Designing a minibinder against a UBC core domain-containing protein from Rotaria sordida

The target is a UBC core domain-containing protein from Rotaria sordida.

Target sequence: MQPPEVIITTPIHHPNVNEKNRLCDKRLNATSLWNNTTTLIEVLEIIVDALDNPKANDSPVNTDVAKEFTQQPAEYERKATAMIQKNGLPRS

Starting minibinder: MDEEIFRFEITVEIMRFASPKPKGGKRELYYIPIIVKVPGDEDPEEVQEQIQKFLEKRRERLLEKLRKLLS

This is the structural model for those sequences.
Amino acid sequence: MQPPEVIITTPIHHPNVNEKNRLCDKRLNATSLWNNTTTLIEVLEIIVDALDNPKANDSPVNTDVAKEFTQQPAEYERKATAMIQKNGLPRS
Amino acid sequence: MDEEIFRFEITVEIMRFASPKPKGGKRELYYIPIIVKVPGDEDPEEVQEQIQKFLEKRRERLLEKLRKLLS
């Protein structure tokens, strides 16, 4: 299948999500590591892996957040958690 | 025939750790809404079933991880 577009529809504090809320990962980028044999399940696995494990050194599209992730990890975690708590969907 | 883009709205659970803080620094599950746009002519019903199975599997993994931390 062709490379998907992944949009996080709520604001999040993440080094791999750009200002248009697009998740940017080289595994999903046609000019990088995307492979047309990739299945939908593999795409979903890439999405959750990118969300679980932010990549500040590999392909950061938000360099300010990536610097924070690397240099001030406690501050990064505080902001990331607060943003999800404020803007995420209810757990119930 | 072919639609230009298939659009799927999913809600992904993630486990987020607060920074190392002694008060309430427990791991919690949060929901993040996501739109995935895929070019193609996939069967929407089959795609939705695959997504549902994926999300159930992820929930099981996250709950197991959370149980490990609580024990």

All structures here are computed rather than measured, so every effect on binding is a prediction too.

What happens in the first round, when binder Pro39 changes to Tyr? Predicted affinity falls. In its loop, the proline rests against target Gln2, whereas the tyrosine forms a hydrogen bond to target Glu5. That bond apparently does not make up for losing the compact, rigid proline. The starting design stays.

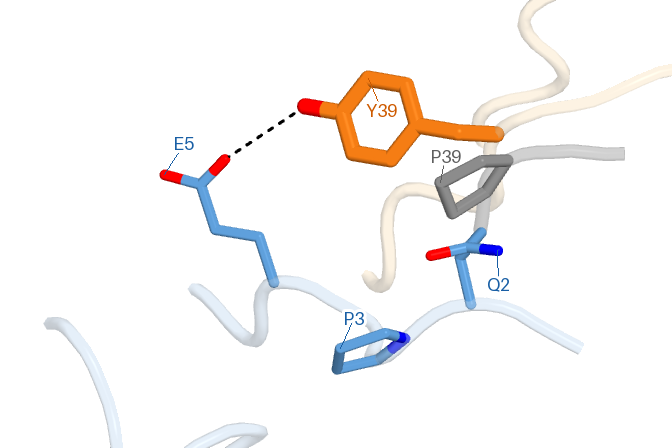
Pro39 to Tyr near target Gln2, Pro3 and Glu5, with the old side chain gray, the new one orange and target residues blue. The close-ups each come from a single predicted structure, whose polar contacts are dashed; the text follows the consensus of the predictions, so the two can differ.

What about Tyr31 to Ala with Val36 to Leu, both on the binder's second strand? The pair is predicted to improve binding and becomes the best design so far. Alanine gives up tyrosine's contacts with target Leu89, Pro90 and Arg91, only grazing Gly88. The longer leucine settles against target Pro4, which valine hardly reached. Better nonpolar contact there may help, but neither substitution is tested alone.

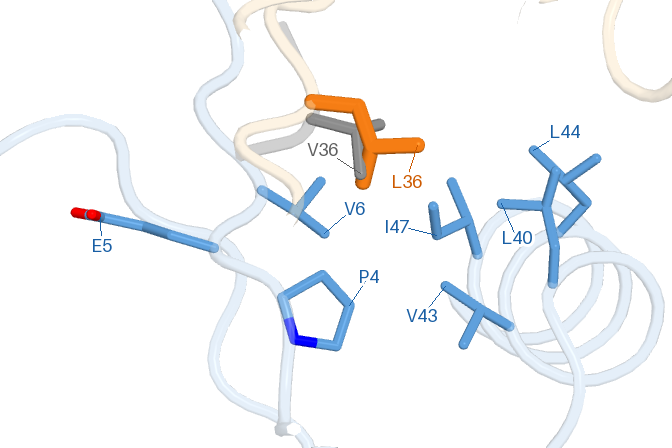
Val36 to Leu among target Pro4, Glu5, Val6, Leu40, Val43, Leu44 and Ile47.

How does the binder respond to Ile34 to Val and Pro39 to Asn? Predicted affinity holds about level, and neither is kept. Strand residue 34 loosens its contact with target Ile8, and loop residue 39 with Gln2. New contacts elsewhere, including a hydrogen bond from binder Ala18's backbone to target Gln85, may compensate.

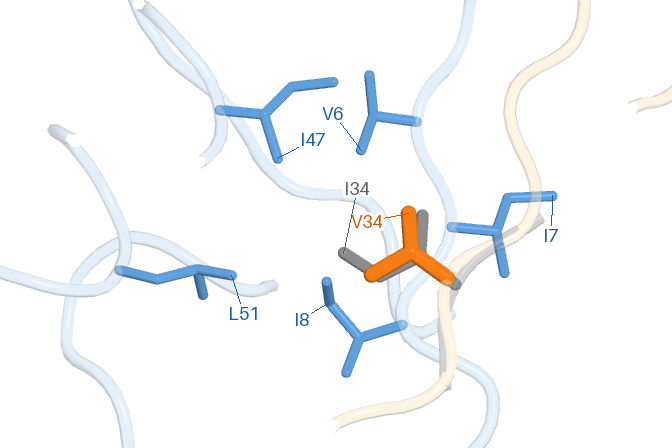
Ile34 to Val beside target Val6, Ile7, Ile8, Ile47 and Leu51.

What comes of Ala31 to Glu with Glu42 to Lys? Together they are computed to be neutral and are left behind. Glu31 reaches target Leu89, and loop residue Lys42 lies against target Met1, both closer contacts than before. Neither new charge gains a salt bridge, and binder Ile51 loses contact with target Leu44, which may explain the lack of progress.

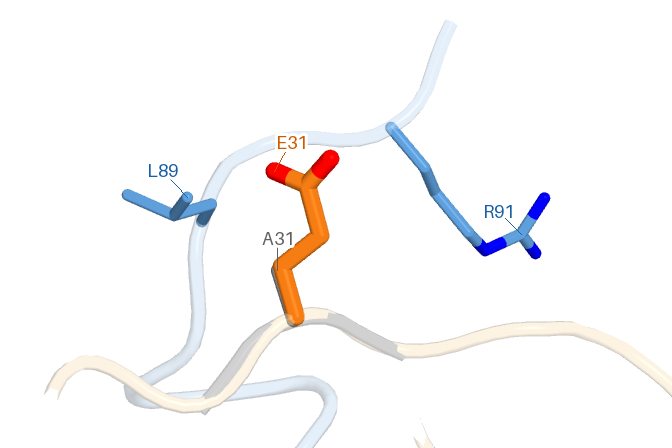
Ala31 to Glu near target Leu89 and Arg91.

And Pro33 to Lys, on the binder's second strand? It is predicted to be harmless, though no improvement, so proline stays. Lysine retains the backbone pairing with target Thr9 and trades proline's packing against Thr10 for hydrogen bonding. Because this pairing runs through the main chain, it can plausibly survive a very different side chain.

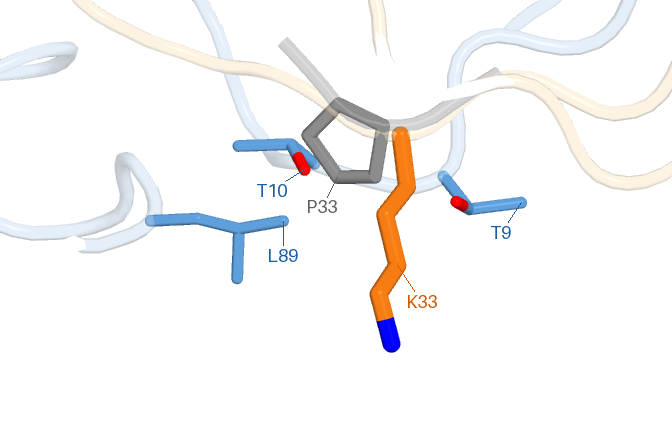
Pro33 to Lys beside target Thr9, Thr10 and Leu89.

What if Ala31 to Glu accompanies Ile35 to Pro? This is predicted to destabilize the complex severely, with no reliable binding arrangement emerging, and is discarded. Binder Ile35 had paired its backbone with target Ile7 and leaned on Thr9. Proline lacks the amide hydrogen used in strand pairing, making it the likelier cause, especially as Glu31 was tolerated in another combination.

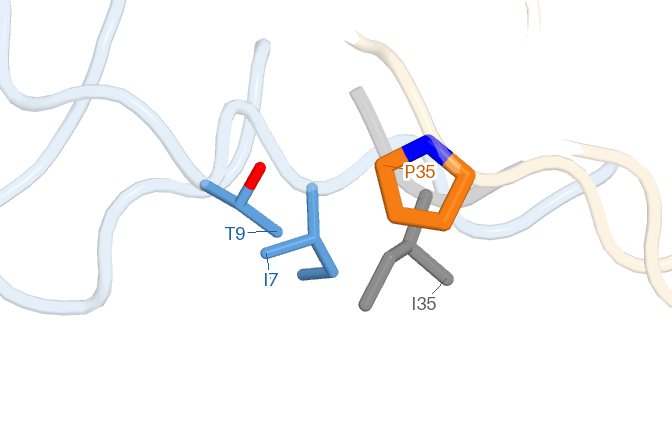
Ile35 to Pro with target Ile7 and Thr9.

How do Ile51 to Val and Phe54 to Ile fare in the binder's helix? They are predicted to impair binding and are dropped. Val51 still meets target Leu44 and adds Leu40. Phe54, however, spanned target Ile41, Leu44, Glu45 and Val48, and isoleucine reaches only Ile41 and Leu44. Reduced coverage of this largely nonpolar helix is a plausible cause, although the two effects cannot be separated.

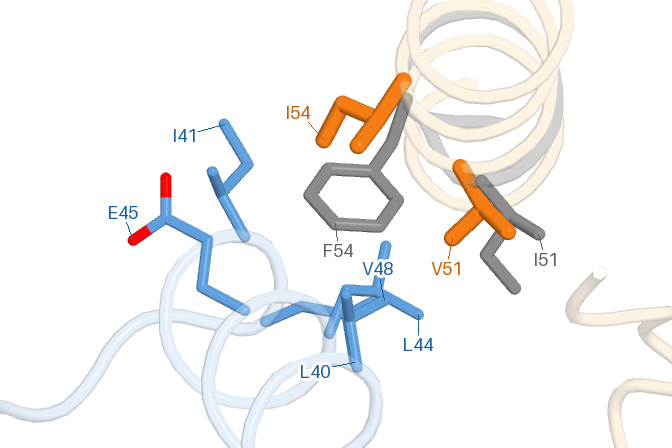
Phe54 to Ile and Ile51 to Val against target Leu40, Ile41, Leu44, Glu45 and Val48.

What does Arg58 to Met do, farther along the same helix? It is computed to be unfavorable, so arginine stays. Arginine lays its long side chain against target Val48 and forms a salt bridge with Asp52. Uncharged methionine loses the bridge and only brushes Val48, suggesting that this site rewards both reach and positive charge.

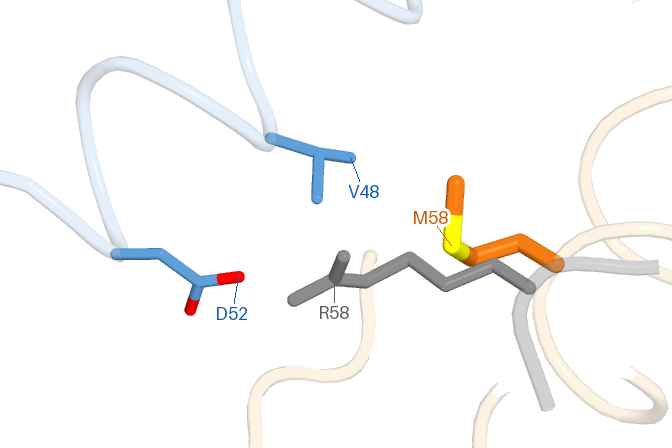
Arg58 to Met near target Val48 and Asp52.

What does Ile34 to Val do on its own? Predicted affinity is essentially unchanged, and isoleucine is retained. This time the binder's valine maintains the contact with target Ile8. Both residues are branched, nonpolar and well suited to strands, so the extra carbon seems dispensable.

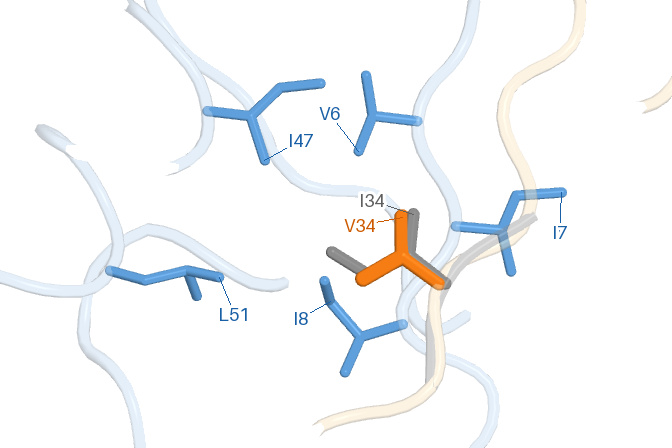
Ile34 to Val with target Val6, Ile7, Ile8, Ile47 and Leu51.

What follows from Pro20 to Gln, in a binder loop? The substitution is predicted to make little difference and is not adopted. Proline sits at the fringe of target Ala74, and glutamine merely skims Ala74 and Arg78. Its polar group finds no steady partner.

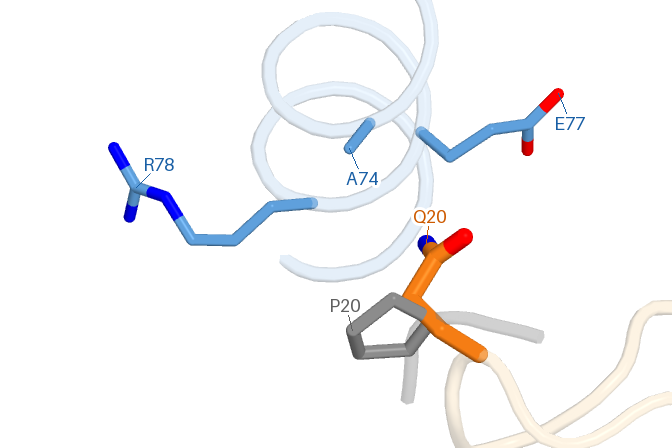
Pro20 to Gln near target Ala74, Glu77 and Arg78.

How about Phe17 to Leu, on the binder's first strand? Binding is computed to stay much the same, and phenylalanine remains. Its backbone hydrogen bond to target Thr81 fades to a glancing contact with leucine. A new salt bridge between binder Glu13 and target Arg91, along with other nearby contacts, may offset that loss.

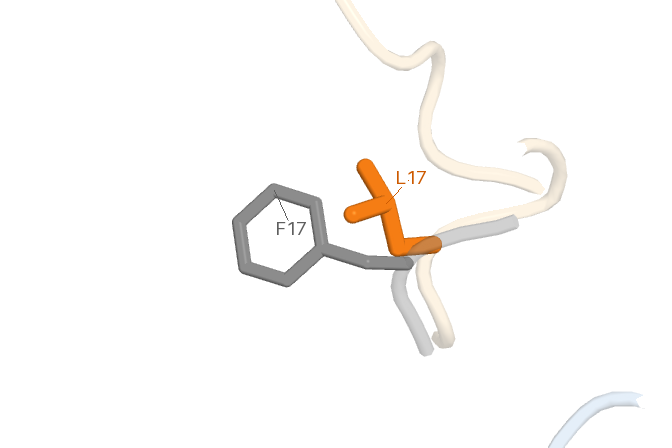
Phe17 to Leu, with no target residue close enough to be drawn.

What happens with Pro20 to Leu? Predicted affinity rises, making this the best design so far. Where proline hardly met target Ala74, leucine lies against Asp52 and its backbone hydrogen-bonds to Glu77. Binder Phe6, Glu13 and Ile14 gain contacts with target Glu5, Arg91 and Val48, respectively, while binder Arg16 loses its salt bridge to Glu77 and Val12 leaves target Leu51. The binder appears to settle differently. Since glutamine brought no gain, leucine's shape or nonpolar character probably matters beyond simply removing proline.

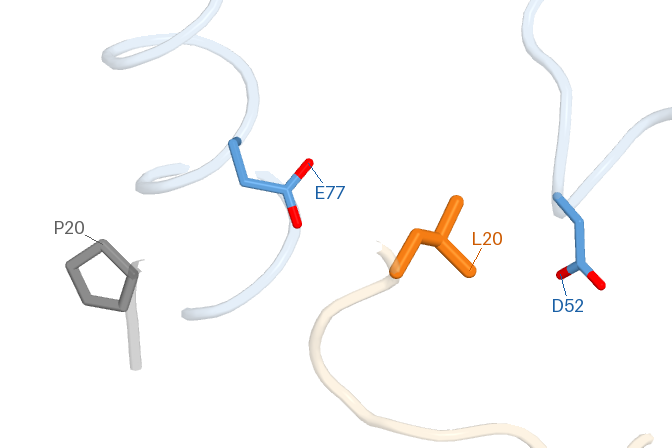
Pro20 to Leu near target Asp52 and Glu77, with the old binder laid onto the new pose.

And the neighboring loop substitution, Lys21 to Leu? It is predicted to be harmful and is set aside. Lysine only grazes target Glu77, and leucine makes no lasting target contact. Binder Phe6, Ile14 and Met15 lose their contacts with target Glu5, Val48 and Arg91, while binder Arg16 returns to Glu77. Lysine may help hold the new arrangement, though its own slight contact does not explain the result.

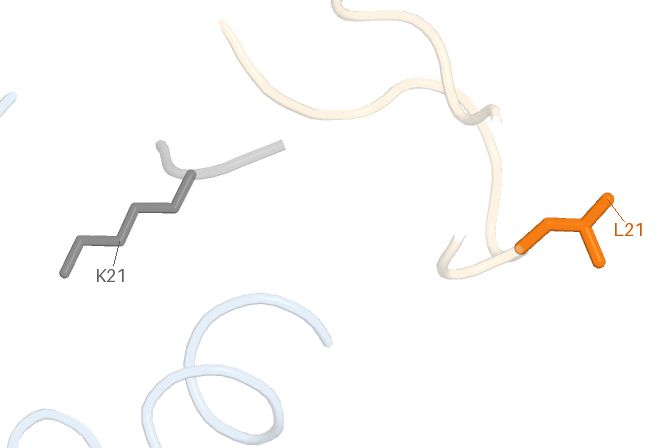
Lys21 to Leu, with the old binder laid onto the new pose and no target residue close enough to be drawn.

What if Lys21 to Leu is combined with Arg59 to Glu? Again predicted affinity falls below that of the best design so far, and neither is kept. In the binder's helix, Glu59 forms a salt bridge with target Arg91, where arginine had no steady partner. Yet Leu21 remains out of contact and the previous round's losses recur, so the added charge pair is apparently not enough.

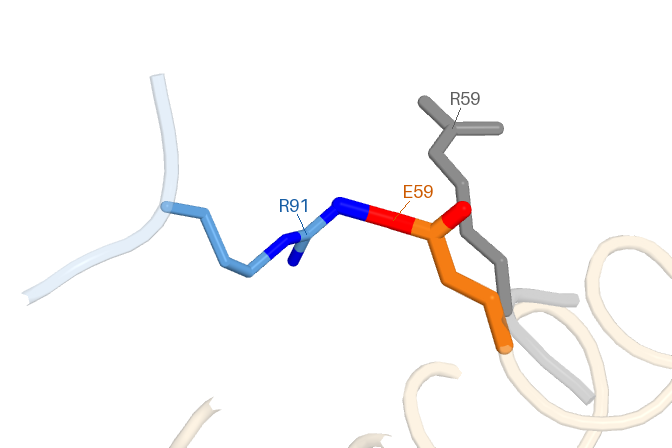
Arg59 to Glu with target Arg91.

How do Pro33 to Lys and Pro39 to Tyr behave together? They are predicted to impair binding greatly, leaving no dependable model of the complex, and both prolines stay. Binder Pro33 had paired with target Thr9 and touched Thr10 and Leu89, while Pro39 nestled against Gln2, Pro3 and Pro4. In earlier designs, Lys33 alone was neutral and Tyr39 alone unfavorable. Changing both ends of the paired strand segment may be too much, but the contacts do not establish why.

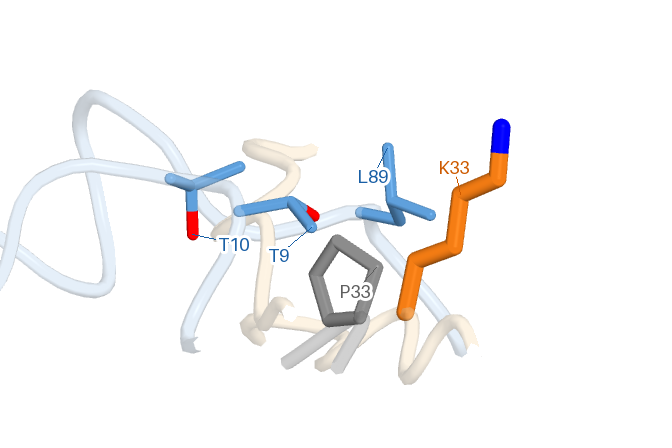
Pro33 to Lys near target Thr9, Thr10 and Leu89, with the variant laid onto the earlier design's pose.

What is the effect of Glu42 to Met with Ile51 to Ala? The combination is computed to be unfavorable and is not retained. Binder residue 42 touches target Met1 either way. In the helix, alanine loses isoleucine's contact with target Leu40 and scarcely reaches Leu44, while binder Phe6, Ile14 and Met15 also lose contacts. Lost nonpolar bulk is a plausible cause, though it is not isolated.

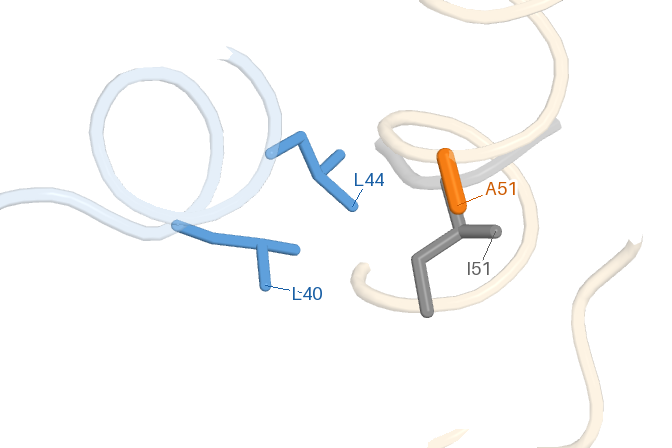
Ile51 to Ala near target Leu40 and Leu44.

Which design is best overall? It carries Pro20 to Leu, Tyr31 to Ala and Val36 to Leu, and is predicted to bind far better than the starting design, with a confidently modeled interface.

Final minibinder: MDEEIFRFEITVEIMRFASLKPKGGKRELYAIPIILKVPGDEDPEEVQEQIQKFLEKRRERLLEKLRKLLS

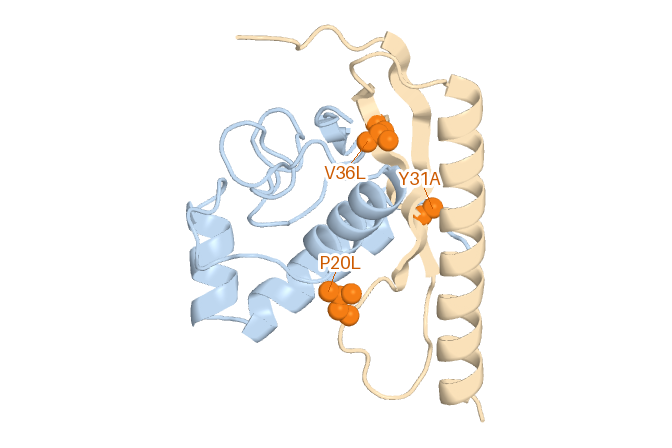
The whole final complex, with the target pale blue, the binder pale orange and side chains that differ from the start as orange spheres.

What does this target want from a binder? The predictions favor a strand whose residues 33, 35 and 37 pair through the backbone with target Thr9, Ile7 and Glu5, and whose residues 29 and 31 pair with the target's tail. Binder position 34 accepts isoleucine or valine against target Ile8. Ala31 and Leu36 are favored as a pair, and Pro39 suits the target's N-terminal loop.

Against the target's helix, the models favor bulky nonpolar side chains at binder positions 51 and 54, with Arg58 reaching target Asp52. In the binder's loop they favor Leu20, also beside Asp52, followed by Lys21. They argue against proline at 35, tyrosine at 39, leucine at 21, removing the charge at 58 and the tested combinations that shrink the helix side chains. An extra hydrogen bond or salt bridge does not by itself ensure better predicted binding.